Side-chain swaps in a minibinder against a Streptomyces signal peptidase

The target is an S26 family signal peptidase from Streptomyces: MSERGREPTAPFGVAEVSGPSMYPTLRQGDQLLVHYGARVRPGDVAVLRHPLQQDLLIVKRLVERRGGGWWVLGDNPGAEGDSRVFGAVPPELLLGRVCGRFRPRRPDQRSAAAVASWVLTAVRPVLCDRSVSRRLRAR

The starting binder is: MKIRISSSDRRKARRALRQWLRAFRERLKRIKGKKSFSREDRLTLRLAIIFSYVIKTLDFFIRVQ

Predicted starting complex, target first:
């Protein structure tokens, strides 16, 4: 008999960014507020299971629907590891929509001016953006 | 896919949420002083509301590439 699903008890969680694929929108070490199971639209940023490495979780921008799945791209023009390599992602691999990001203060940001700047910029919503996808596809 | 959360992951998530709270408080002070709100300001306010619910019920911390 299979166990009941082992889902989170709340619709939200935190994800930590590792790697450069969403630069400059997201940076290494950013923390993301993820709305698990949320509806998505083209231009949203989402967390997905990688289609070829199913233990790997990725964060990408949703560009458009293709063949019943999602064509996804990283915001970083210098990175490849998105649908250009592995094609459209089945919708069942979509885990959630990224609502916001928190950028931790770096250890060297200690002056009063640096702390004040960090406080004002640390938390931001992650916006739906369809123009980034157009630029990346034009390449 | 189902996500499993360890006690270590919960501690990380709670620690992260305290940092988020500090940053939200300061950002909201700046927004409150404005006469008109941008779209980003309005979304930040909505994010803060969502976050106030999450702090009580957050149950996963994961890594993404």
């Amino acid at each position: 008999m299979s166990e009941r699903g082992r889902e989170p008890t709340a619709p939200f969680g935190v994800a930590e960014v590792s790697g450069p694929s969403m630069y400059p929108t997201l940076r290494q070490g950013d923390q993301l507020l993820v709305h698990y199971g949320a509806r998505v639209r083209p231009g949203d940023v989402a967390v997905l299971r990688h289609p070829l490495q199913q233990d790997l979780l990725i964060v990408k921008r949703l560009v458009e629907r293709r063949g019943g799945g999602w064509w996804v791209l990283g915001d970083n023009p210098g990175a490849e590891g998105d649908s250009r390599v592995f094609g459209a992602v089945p919708p069942e691999l979509l885990l959630g929509r990224v609502c916001g990001r928190f950028r931790p203060r770096r250890p060297d940001q200690r002056s009063a001016a640096a702390v004040a700047s960090w406080v004002l910029t640390a938390v931001r919503p992650v916006l739906c953006d369809r123009s980034v996808s157009r630029r990346l596809r034009a390449r | 896919m189902k996500i499993r959360i360890s006690s270590s992951d919960r501690r990380k998530a709670r620690r992260a949420l305290r940092q988020w709270l500090r940053a939200f408080r300061e950002r909201l002070k700046r927004i409150k002083g404005k006469k008109s709100f941008s779209r980003e300001d309005r979304l930040t306010l909505r994010l803060a509301i969502i976050f106030s619910y999450v702090i009580k019920t957050l149950d996963f911390f994961i890594r993404v590439q």

All structures and outcomes here were computed, not measured, with each design judged at its predicted interface.

1. The first variant made two swaps in the binder, V54I and D59H. V54, in the second helix, had rested against target F12 and L33, while loop residue D59 had touched target P8 and hydrogen-bonded to T9 and the A10 backbone. The predicted outcome for binding was a steep decline, so the starting design remained the reference. The variant could not be placed reliably on the target. Histidine may be a poor substitute for aspartate in accepting backbone hydrogen bonds, but either swap could have been responsible.

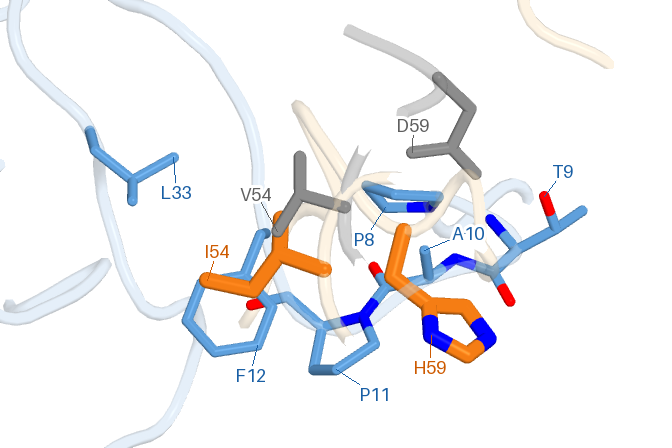
D59H and V54I laid onto the earlier pose, with old side chains gray, new ones orange and target residues, including T9, A10, F12 and L33, blue. The close-ups each come from a single predicted structure, whose polar contacts are dashed; the text counts only contacts that most of the models share.

2. W20M replaced a tryptophan in the binder's first helix that had hydrogen-bonded to target Q31 and nestled among L32, L33, G100, R101, F102 and V123. I'd call this swap a predicted loser for binding. Methionine kept only the contact with target F102. A thin, flexible chain probably could not fill the space of the broad indole ring, and it lacked the ring's hydrogen-bond donor.

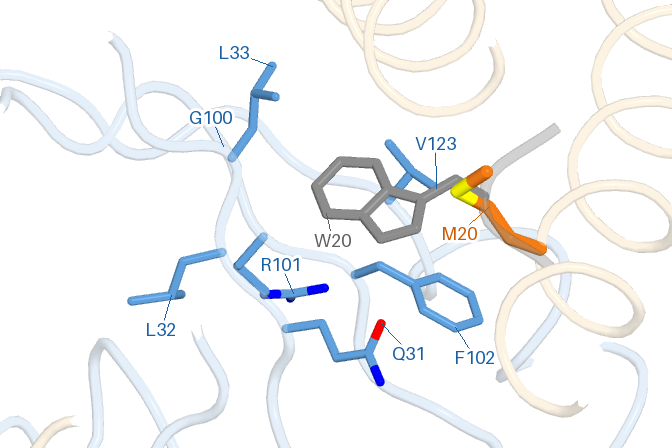
W20M with target Q31, L32, L33, F102 and V123.

3. Q19Y changed the neighboring binder residue, which had leaned on target F102. With this swap, the reference was expected to remain the better binder. No dependable pose emerged, so the contacts could not explain the decline.

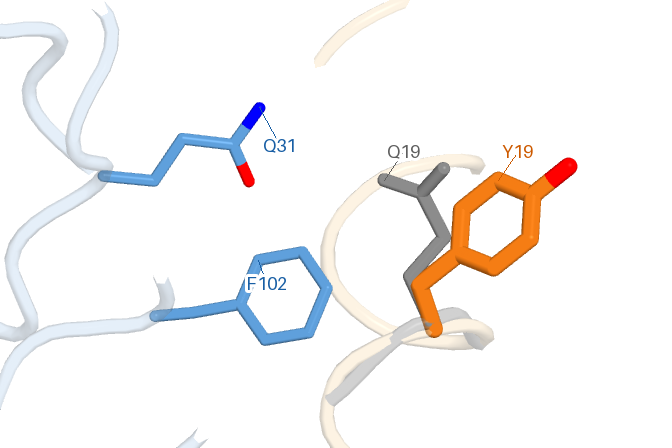
Q19Y with target Q31 and F102.

4. L58P altered the loop before the binder's terminal strand, where leucine had touched target G13 and V14. The predicted outcome was a large improvement, and this variant became the reference. Proline itself made no lasting target contact, but the binder shifted: its I3 reached target L57, its A16 reached F102, and its A13 backbone hydrogen-bonded to Q31. Proline restricts backbone motion, so it may have held the loop in a shape that seated the rest of the binder better.

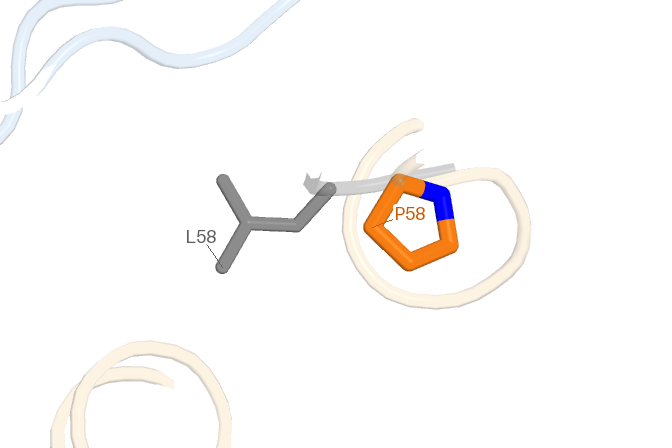
L58P, with the old binder laid onto the new pose.

5. L47K and V64I came together. Binder L47, in the second helix, had lain against target G100, V123, R124 and P125, and V64, in the strand, had sat among target A15, V17, V47, L57, I58 and V59. I'd rate the pair a heavy loser for predicted binding. K47 hydrogen-bonded to the target C99 backbone but kept only P125 of its old partners, and I64 lost target V17 and I58. A charge on a largely nonpolar patch and extra bulk in a snug pocket were both plausible costs.

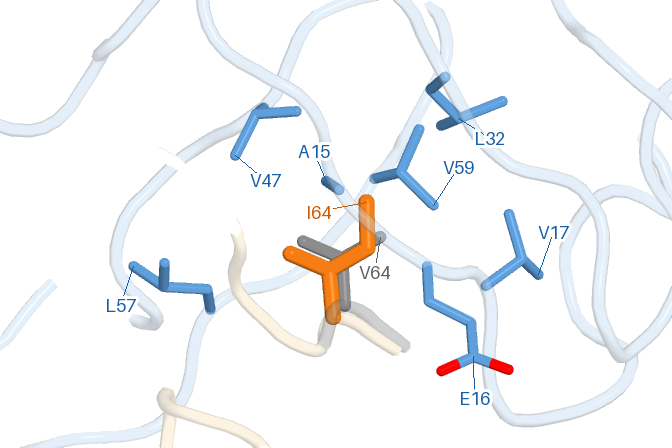
V64I with target A15, V17, V47, L57 and V59.

6. A23I enlarged a residue in the binder's first helix that had only grazed target V119. In the prediction, the reference stayed far ahead. Isoleucine reached target F102, W118, V119 and V123, but the pose moved, and the contacts that binder I3, A13 and A16 had gained with L58P disappeared. The bulkier side chain may have acted as a wedge, adding local contact at the expense of the overall fit.

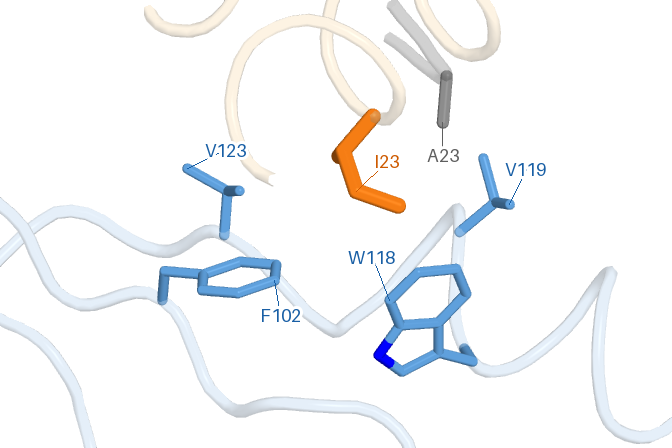
A23I with target F102, W118, V119 and V123, the old binder laid onto the new pose.

7. M1I and K2R changed the binder's N-terminus, where both residues had merely brushed target D55. The predicted outcome for binding was essentially no change, and the reference was kept. I1 skimmed target R49, D55 and L57, while R2 found no stable partner. Both swaps preserved the general chemistry of loosely engaged residues, which probably explains the lack of effect.

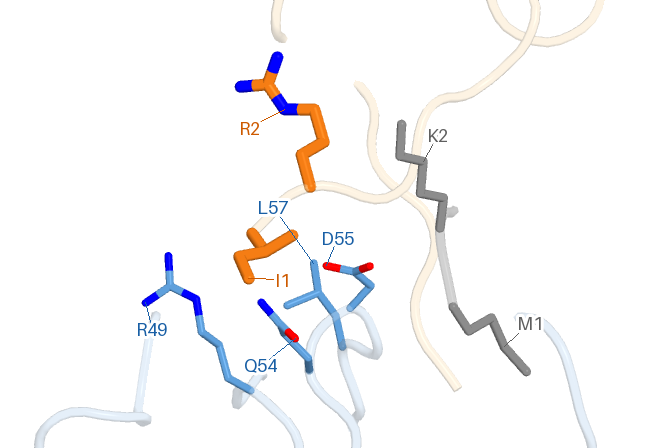
M1I and K2R with target R49, D55 and L57, the old binder laid onto the new pose.

8. I50V and F60I trimmed two hydrophobic binder residues. I50, in the second helix, had touched target F12 and L33, and F60, in the strand, had contacted target Y36 and paired with the V14 backbone. I'd call the pair a predicted loser by a wide margin. The pose shifted, V50 lost target L33, and I60 kept the backbone pairing but lost Y36. Shorter side chains likely covered this nonpolar surface less well, though their separate effects were unknown.

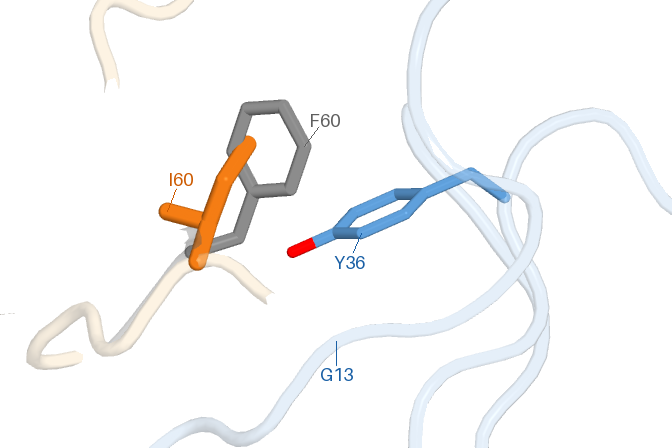
F60I with target G13 and Y36.

9. Q19R and E40W were next. Binder Q19 had only skirted target W118, whereas E40, in the second helix, had formed a salt bridge with target R124. The reference was predicted to bind far better than this variant. R19 remained marginal, and W40 lay against target R124 and P125 without the salt bridge. Losing the charge pair was a likely cost, although the arginine may also have contributed.

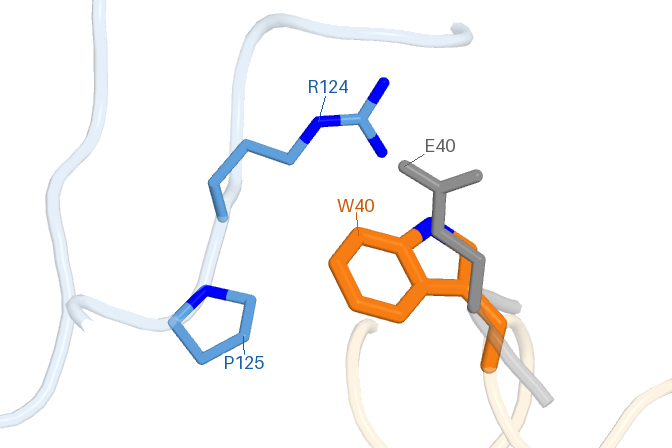
E40W with target R124 and P125.

10. V64I was then made alone, at the binder valine enclosed by target A15, V17, V47, L57, I58 and V59. The predicted outcome was a large decline. Isoleucine preserved the backbone hydrogen bonds to target E16 and S18 but again lost V17 and I58. The pocket seemed too tight for even one added carbon. This swap could have accounted for the fifth variant's result, leaving the effect of L47K unresolved.

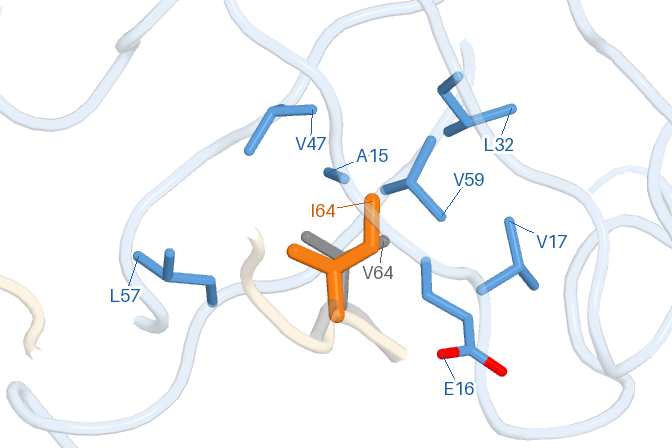
V64I alone, with target A15, V17, V47, L57 and V59.

11. A13E and E40Q moved a negative charge from the binder's second helix to its first. The A13 backbone had hydrogen-bonded to target Q31, and E40 had paired with target R124. I'd count this variant a major loser for predicted binding. It yielded no trustworthy pose. Glutamine cannot form a salt bridge, and glutamate may have crowded a close approach to the target, but neither explanation could be confirmed.

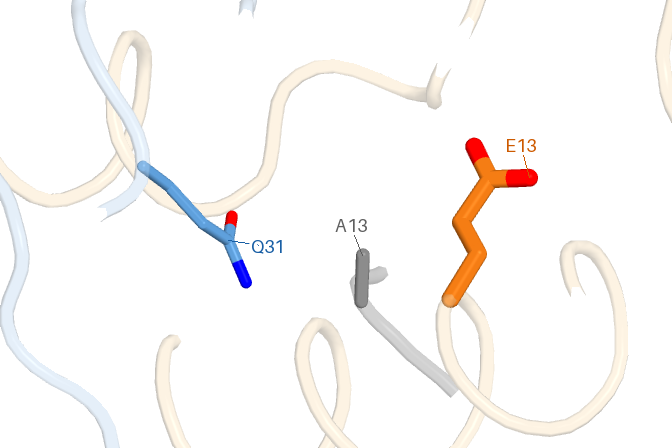
A13E with target Q31, the variant laid onto the earlier pose.

12. L43V changed a residue in the binder's second helix that had rested on target P125. With this swap, the reference was expected to be much the stronger binder. Valine touched both target P125 and L127, yet the pose shifted and binder I3, A13 and A16 lost their contacts with target L57, Q31 and F102. Valine branches right beside the backbone, which tends to suit helices poorly and may have disturbed how this one sat.

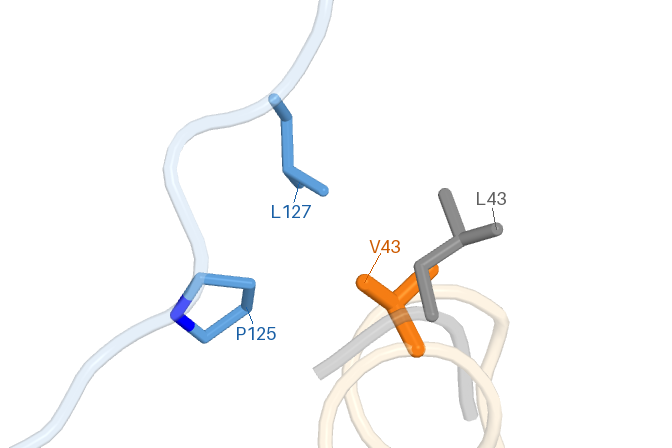
L43V with target P125 and L127, the old binder laid onto the new pose.

13. F24L and Q65F were combined. Binder F24, in the first helix, had touched target V119. Q65, ending the strand, had contacted target S18 and L56 and made backbone hydrogen bonds to S21, L57 and K60. The predicted outcome was a sharp decline. In a shifted pose, L24 only grazed target V123, while F65 kept most of its contacts and traded the bond to target S21 for one to V59. Losing the aromatic ring at 24 may have loosened the helix's fit, but the swaps were not tested separately.

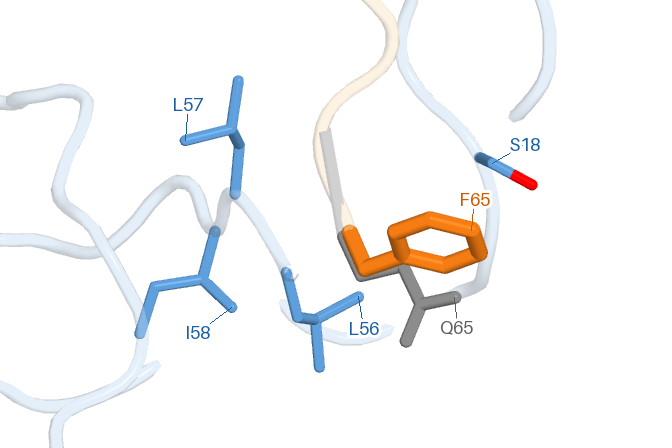
Q65F with target S18, L56, L57 and I58.

14. K2I and V54A followed. Binder K2 had had only a glancing contact with target D55, and V54 had sat against target F12 and G13. I'd call the pair a predicted winner, and it became the reference. A54 touched target F12 and L33, and I2 lightly met P8 and Y36. The pose shifted, bringing binder M1 and I3 to target Y36 and binder A13 to V14. Small, helix-friendly alanine may have let the helix settle closer, though K2I could share the credit. The I3, A13 and A16 contacts gained with L58P vanished here too, so they were evidently not essential.

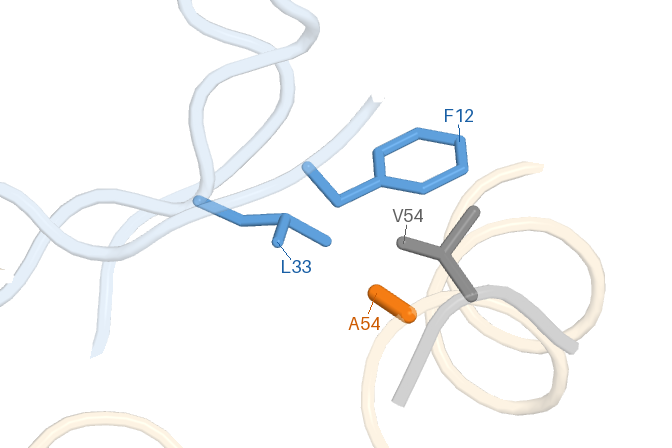
V54A with target F12 and L33, the old binder laid onto the new pose.

15. L43A and Y53E both altered the binder's second helix, where L43 had touched target P125 and Y53 had just brushed target F12. This variant was predicted to outperform the reference, and it took its place. A43 still reached target P125, and E53 stayed at the fringe of F12. Elsewhere, binder I2 gained target R6, F51 gained L33 and D59 gained P8. Unlike valine, alanine favors a helix, and glutamate suits an exposed edge, but the contacts did not reveal which swap helped.

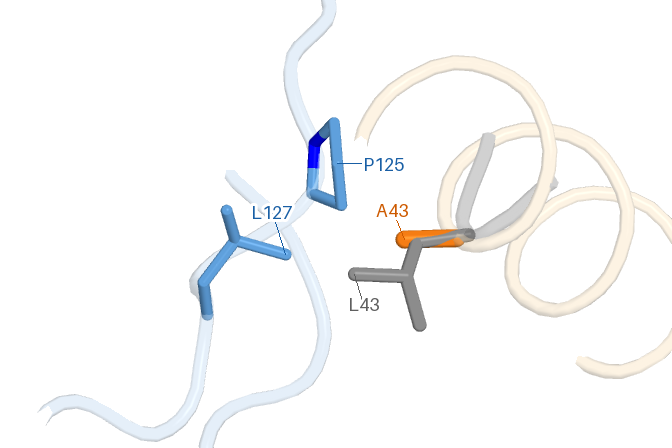
L43A with target P125 and L127.

16. W20M returned, now with I50L. Binder W20 had hydrogen-bonded to target Q31 and filled the site lined by L32, L33, G100, R101, F102 and V123, while I50 had touched target F12 and C99. The predicted outcome was a large decline. L50 kept both partners, but M20 retained only target Q31 and F102, without the hydrogen bond. As before, the missing indole was the likely cause.

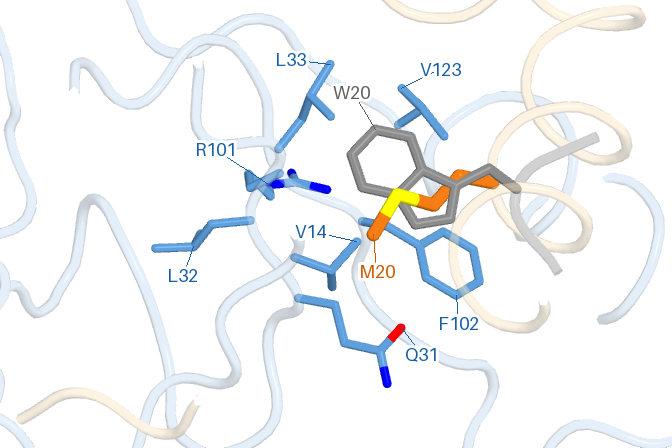
W20M with target Q31, L32, L33, F102 and V123.

17. I50L was made by itself, at the binder residue that had lain against target F12 and C99. I'd call it neutral for predicted binding, and the reference stood. Leucine held the same contacts, suggesting that this site accepted either shape of an equally large hydrophobic side chain. That pointed to W20M as the main cause of the preceding decline.

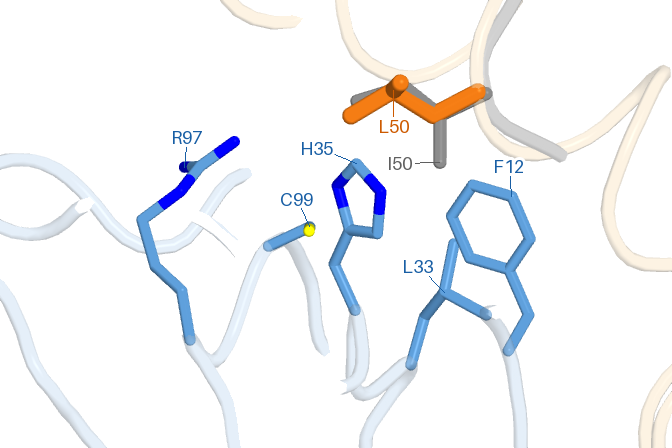
I50L with target F12, L33 and C99.

18. F60T and I62A shrank two side chains on the binder's strand. F60 had spread across target P8, F12, G13, V34 and Y36, and I62 had touched target A15 and L57. The reference was expected to remain the better binder. Backbone pairing with target V14 and E16 survived, and T60 hydrogen-bonded to Y36, but the pair's other side-chain contacts were lost. Strand pairing apparently could not make up for the missing hydrophobic cover.

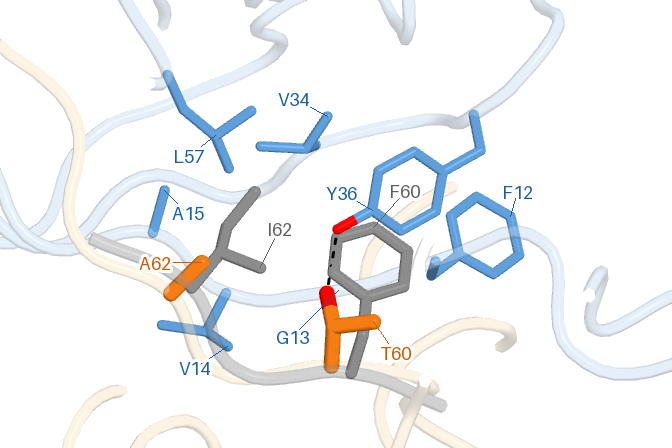
F60T and I62A with target F12, A15, V34, Y36 and L57.

The best design overall was the fifteenth variant, which carried K2I, L43A, Y53E, V54A and L58P and was predicted to bind far better than the start.

Its sequence is: MIIRISSSDRRKARRALRQWLRAFRERLKRIKGKKSFSREDRATLRLAIIFSEAIKTPDFFIRVQ

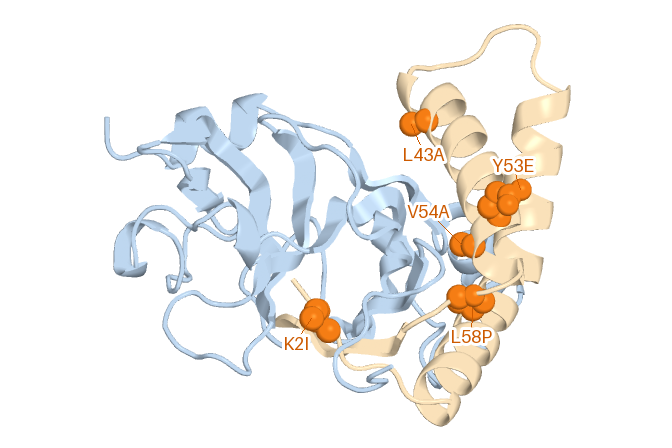
The final complex, with the target pale blue, the binder pale orange and the side chains that differ from the start as orange spheres.

For this target, the predictions favored a binder strand, residues 60 to 65, that paired with the backbone of target V14, E16 and S18 and covered the nonpolar surface beside it. That meant an aromatic F60, a hydrophobic I62 and, most clearly, valine in the pocket at 64. Ahead of the strand, they favored proline at 58, and the best design kept D59 to bond with target T9 and A10.

On the binder's helices, the predictions favored tryptophan at 20, between target Q31, L33 and F102, and either isoleucine or leucine at 50, against target F12. Glutamate at 40, opposite target R124, and alanine at 43 and 54 also looked preferable, though that evidence came from paired swaps. The changes to avoid were a slimmer side chain at 20, extra bulk at 23 or 64, tyrosine at 19, valine at 43 and trimming the strand's hydrophobic face.